# Designing a minibinder against the ribonuclease VapC

An arginine stands among glutamates on one helix of our target, the archaeal ribonuclease VapC. Around it lie hydrophobic side chains, loops and short strands, the surface offered to a 68-residue minibinder.

Target sequence: MIIDSNFLIDILNNDSNAVKKLEELKERKEPLLLAPGVLYELYSGTESEKEITRIENELNQAELTPAIEKEAARIRKKLTAEGKPISSIDYLIAGTARHLNEKILTRDEHFKRIEELKVEEF

Starting binder: MSEEERKEARKDELLELLRPDPPPKSMKRFLKPGVVIRNKHGRLIQLDENTVLIVAKDGSKYLYIFED

The predicted pose of the binder on its target:
Amino acid sequence: MIIDSNFLIDILNNDSNAVKKLEELKERKEPLLLAPGVLYELYSGTESEKEITRIENELNQAELTPAIEKEAARIRKKLTAEGKPISSIDYLIAGTARHLNEKILTRDEHFKRIEELKVEEF
Amino acid sequence: MSEEERKEARKDELLELLRPDPPPKSMKRFLKPGVVIRNKHGRLIQLDENTVLIVAKDGSKYLYIFED
């Protein structure tokens, strides 16, 4: 499961939907992976660096690699041609999920519009 | 206990719940060509279908071979 910054922010804020999803994922032993750019979004936000540092140290993270960049660029070309651009970080998240053939855990409707992506909502 | 203290205790609880199972088993599904995984212990690099290079933060290198 590829996770975005919004899921983690909602967990830190004790959001009931995010917490329920986290408990479900832990029960089914679903492995979680941070996409490239998610830490950048977290450190750019309003959450304390102490909390984000714990997330950085405790969770597994995909590094940005040429294979992931290639997938992200392919998705960007396709969505731009359709007139449906998304953020640069969301392209990296999508490229990671596509390259790994993993679901994205998100509350963002943008990812549902990307062909070939699997989405799980929270 | 204050409201602030209660909120911090809850955050600690939720962050502990986020803690993954120990690698490499928890990471096996993510190990594909062109993927490098990082965590607090170091980096995991796919070498081939069943072999992972683990580079610890101190520079020590280990091979992990999946048997299945």

Every structure and outcome here is predicted, and none is measured. Mutations are always in the binder, and each variant is built on and compared with the best design so far.

## 1. L31Y

Problem: What does L31Y do in the loop after helix 2?

Solution: It scores about level and is not kept. Leucine has no lasting contact, whereas tyrosine lies against target L100 and E102 and hydrogen-bonds to the latter. Binder M27 and F30 lose packing, which may cancel the gain.

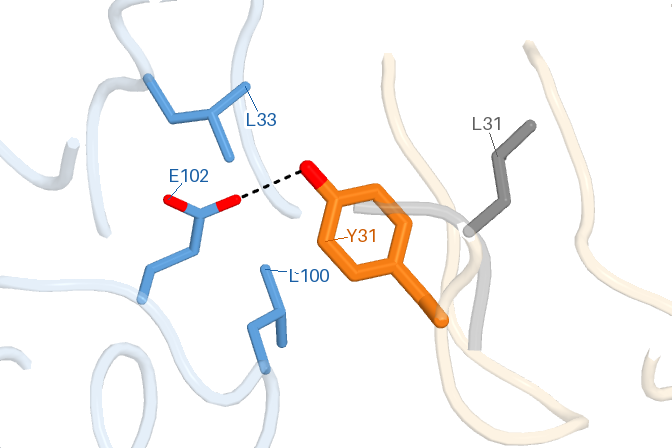
L31Y near target L100 and E102, with the old side chain gray, the new one orange and target residues blue. Each close-up shows one of several predicted models, with close polar atoms joined by dashes; the text follows the consensus of the predictions, so the two can differ.

## 2. R19F

Problem: How does R19F fare just after helix 1?

Solution: It scores below the starting design. Phenylalanine keeps the backbone hydrogen bond to target K26 and rests against R54 and E58, but cannot form arginine's salt bridge with E58. That charge pairing probably matters.

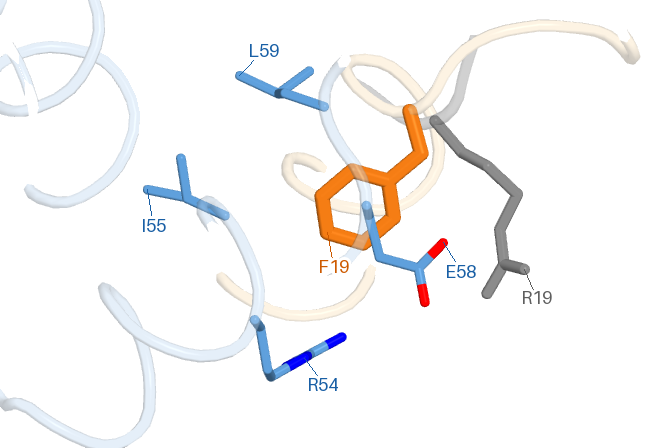
R19F with target R54, I55, E58 and L59.

## 3. D12L+M27K

Problem: What follows from D12L+M27K, one mutation in each helix?

Solution: The variant is inferior by the score. Leucine replaces a salt bridge to target R54 with simple packing, and lysine gives up methionine's contact with target N60. Either loss could be responsible.

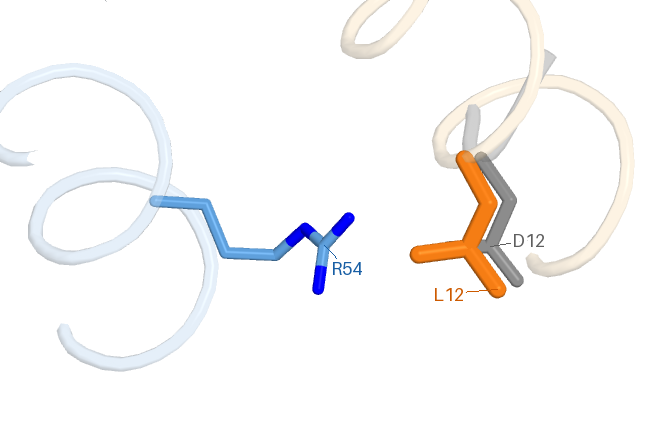
D12L beside target R54.

## 4. L15V

Problem: Does L15V, a shortening in helix 1, make a difference?

Solution: Yes, it scores below the starting design. Leucine nestles against target L12, R54 and I55, while valine makes no steady contact. Being hydrophobic seems insufficient without the reach.

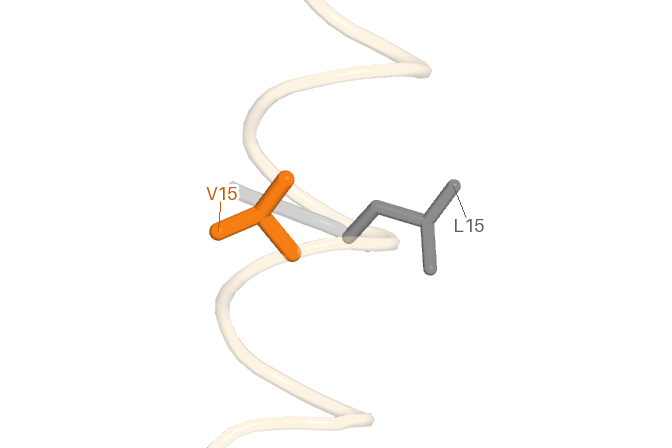
L15V, with the old binder overlaid on the new pose and no target residue near enough to draw.

## 5. N39G

Problem: What happens when N39G removes a side chain from the long loop after helix 2?

Solution: The variant is superior by the score and becomes the best design so far. Asparagine packs and hydrogen-bonds with target N60, whereas glycine only grazes L59 and N60. Lost contacts do not explain the improvement, though glycine may allow a less strained backbone.

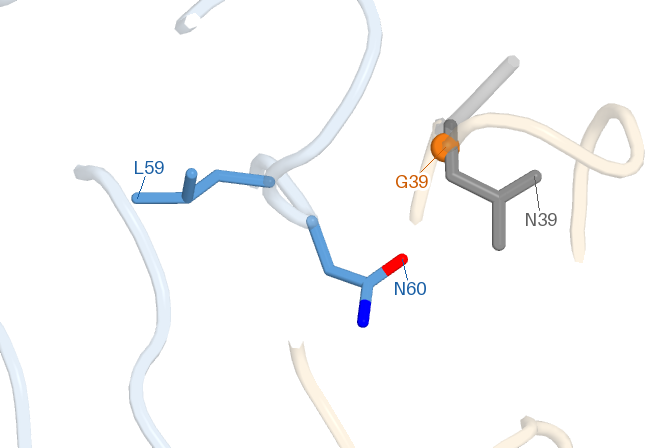
N39G with target L59 and N60.

## 6. L31Y

Problem: How does L31Y behave with G39 in place?

Solution: This time it scores below the best design so far. Tyrosine again engages target L100 and E102, and binder M27 and F30 again lose packing. Such similar changes leave the different outcome unexplained.

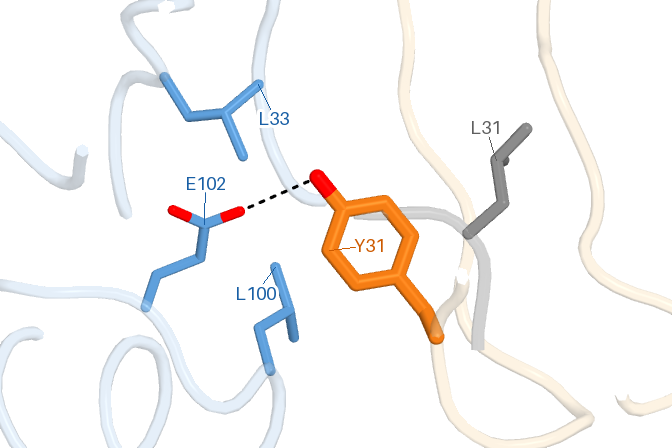
L31Y with target L33, L100 and E102.

## 7. R29K+I54H

Problem: What comes of R29K+I54H, in helix 2 and strand 2?

Solution: By the score, the pair is inferior. Lysine preserves arginine's salt bridges to target E30 and E102 and its packing on P31. Binder position 54 has no stable target contact before or after, so the contacts identify no cause.

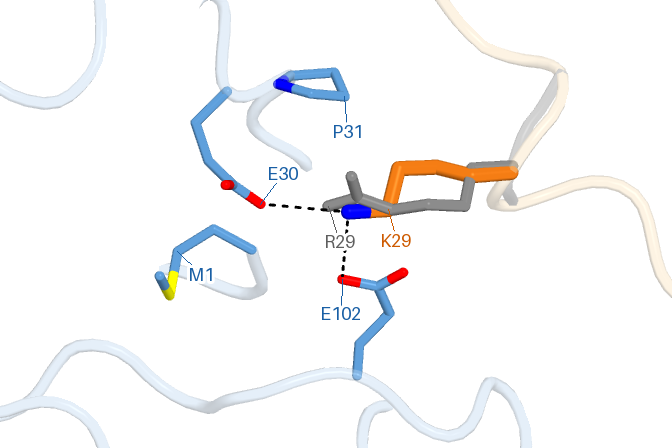
R29K with target E30, P31 and E102.

## 8. R38Q

Problem: What is the effect of R38Q in the long loop?

Solution: It scores below the best design so far. Glutamine retains the backbone pairing with target Q61 and the packing against E63, but arginine's additional hydrogen bond to Q61 disappears. Arginine's length or charge may suit this spot beside a glutamate.

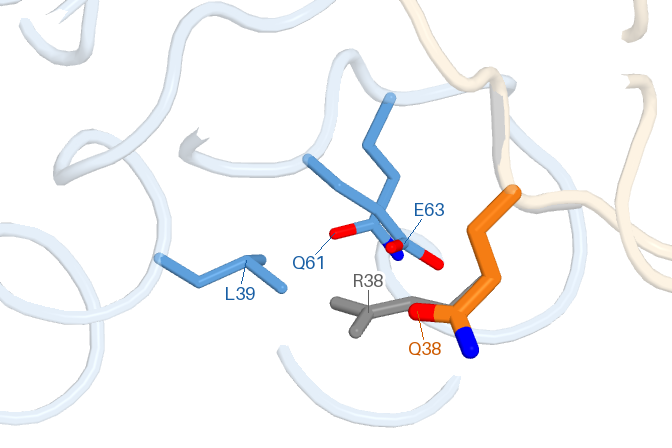
R38Q with target Q61 and E63.

## 9. R10E

Problem: Where does the charge reversal R10E in helix 1 leave us?

Solution: It scores far below the best design so far. Arginine lies along target N14 and hydrogen-bonds to it, while glutamate scarcely reaches it. Binder L14 also loses target I11, suggesting a disturbance in how the helix sits.

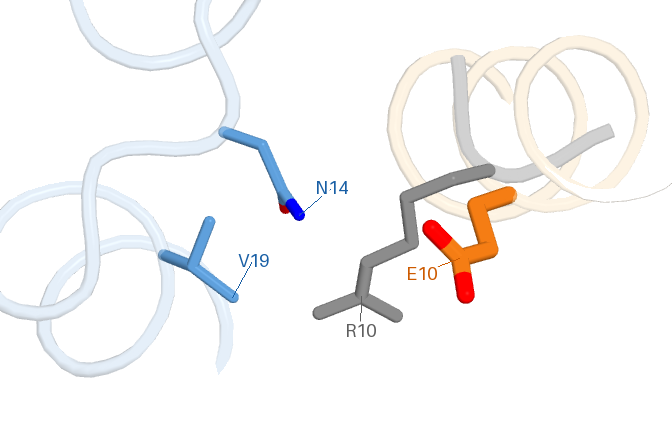
R10E with target N14 and V19.

## 10. K40N

Problem: What does K40N change in the long loop?

Solution: The score is about the same, and the mutation is not kept. Lysine's salt bridge with target E58 goes, and asparagine merely brushes N57. The bridge may be dispensable, or offset by a new one between binder E16 and target R54.

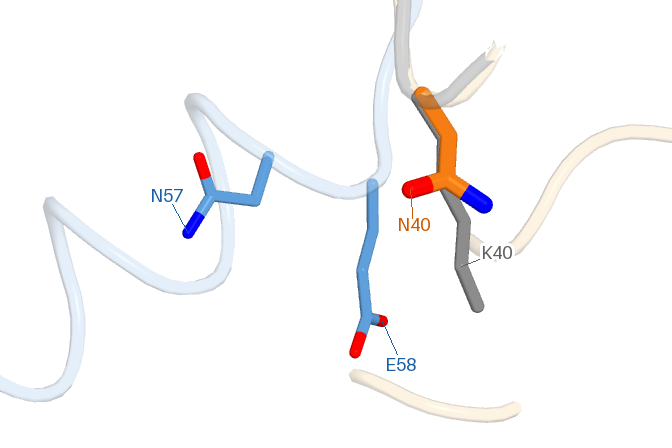
K40N with target N57 and E58.

## 11. F30K

Problem: How does helix 2 respond to F30K?

Solution: The variant is greatly inferior by the score. Phenylalanine sits against target P31, L32, L33, L100 and E102, and lysine holds none of them. This largely hydrophobic patch probably suits a ring much better than a charge that is costly to bury.

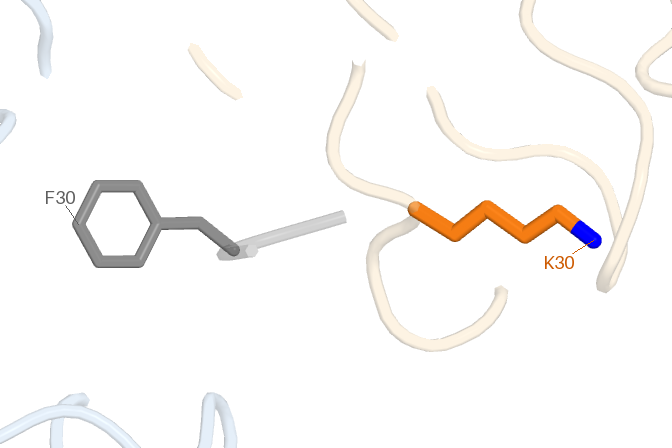
F30K, with the old binder superimposed on the new pose and no target residue close enough to show.

## 12. S26Q+K40Y

Problem: What do we get from S26Q+K40Y, in helix 2 and the long loop?

Solution: The pair scores above the best design so far and takes its place. Where serine hardly meets target P31, glutamine packs against it and hydrogen-bonds to the backbone of target K29. Tyrosine trades the salt bridge with target E58 for packing on E58 and L59, and its backbone hydrogen-bonds to L59 and N60. Both plausibly tighten the fit, but neither is tested alone.

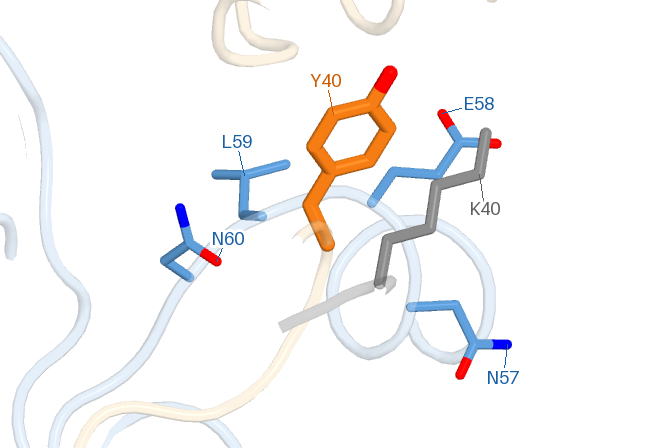
K40Y with target N57, E58, L59 and N60.

## 13. R29K

Problem: What does R29K do by itself?

Solution: It scores far below the best design so far. Lysine still bridges target E30 and E102, yet binder Q26 loses its hydrogen bond to target K29, and Y40 its packing on target E58. With variant 7, this suggests that arginine's broad, branched tip offers something beyond charge.

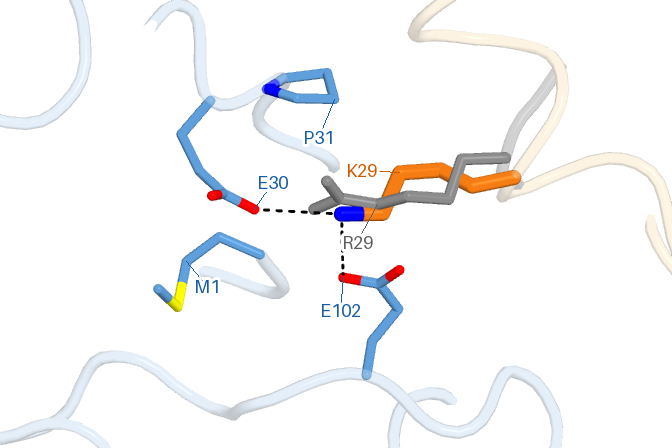
R29K among target M1, E30, P31 and E102.

## 14. V36I+E49K

Problem: How do the loop mutations V36I+E49K turn out?

Solution: They are markedly inferior by the score. Isoleucine keeps valine's backbone pairing and packing with target E63, and binder position 49 stays without steady contact. Binder D12, Q26 and M27 each lose a contact, but we cannot assign the drop to either mutation.

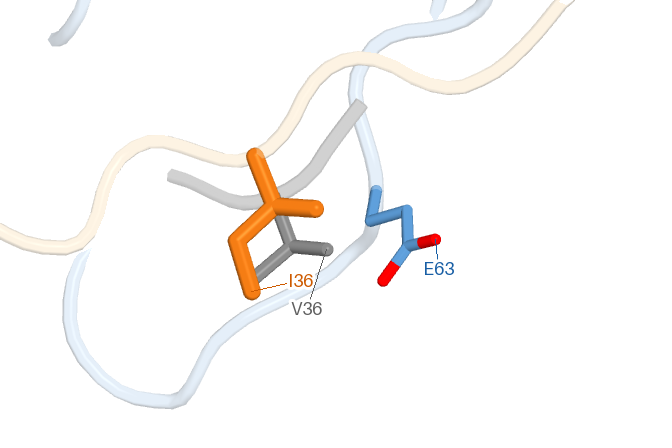
V36I beside target E63.

## 15. E16K+L17M

Problem: What about E16K+L17M, neighbours in helix 1?

Solution: The variant scores roughly even and is not carried forward. Either residue at position 16 only skims target R54. Methionine keeps leucine's contacts with target L22 and K26 and adds E23. With so little changed, this pair appears tolerated.

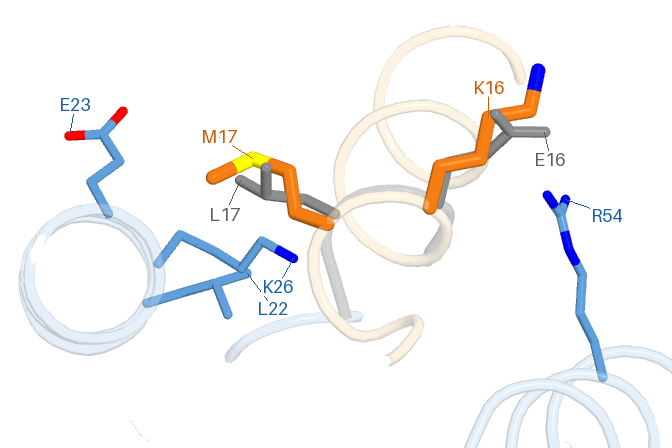
E16K+L17M with target L22, E23, K26 and R54.

## 16. K32P

Problem: What does K32P do in the long loop?

Solution: It scores far below the best design so far. Proline touches target H99 as well as lysine's partner, L100, but binder Q26 loses its hold on target K29 and P31. A second proline beside binder P33 may restrict the loop and displace helix 2.

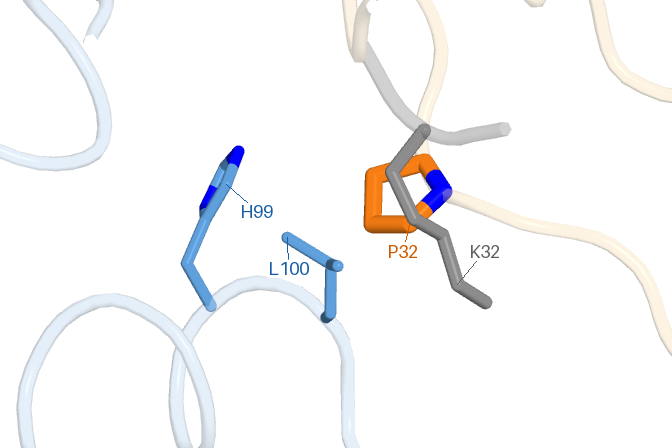
K32P with target H99 and L100.

## 17. D12Q+I37R

Problem: What results from D12Q+I37R, in helix 1 and the long loop?

Solution: The variant is far inferior by the score, and its placement is too uncertain to read new contacts. It removes the charge that pairs with target R54 and puts a charge where isoleucine packs against target L33 and N60. Either could be costly.

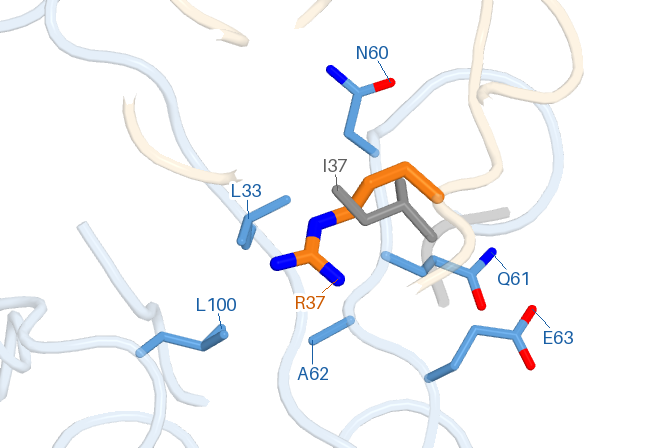
I37R with target L33, N60, Q61 and A62.

## What the target wants

The best design overall is variant 12, carrying S26Q+N39G+K40Y. It scores far above the start, with a confidently predicted interface.

Final binder: MSEEERKEARKDELLELLRPDPPPKQMKRFLKPGVVIRGYHGRLIQLDENTVLIVAKDGSKYLYIFED

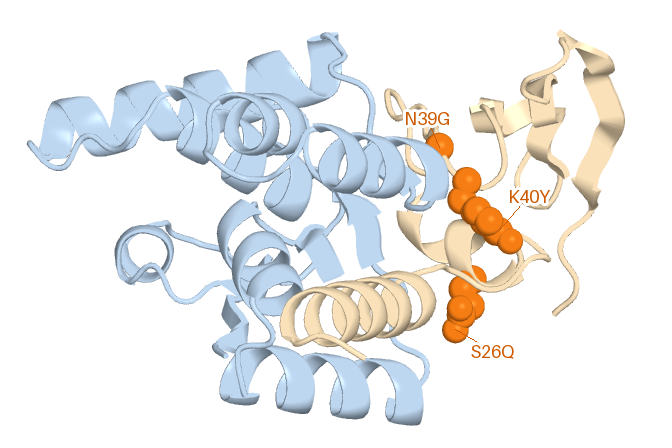
The final complex, with the target pale blue, the binder pale orange and side chains changed from the start as orange spheres.

In binder helix 1, the predictions favor R10 against target N14 and a full-length leucine at 15, within a hydrophobic face shared with L14 and L18. Just beyond, they favor R19 for target E58. Binder D12 pairs with target R54, although its replacements are tested only alongside other mutations.

In helix 2, they favor F30 on the patch around target L33, and arginine over lysine at 29, between target E30 and E102. In the long loop, they favor R38 beside target Q61 and E63, and glycine at 39. Binder Q26 and Y40 are supported as a pair, while V36 and I37 supply backbone pairing and hydrophobic packing, respectively.

The predictions argue against a short side chain at 15, glutamate at 10, lysine at 30 and proline at 32. Nor do they reward added contacts for their own sake: tyrosine at 31 brings no benefit and comes with lost packing at F30.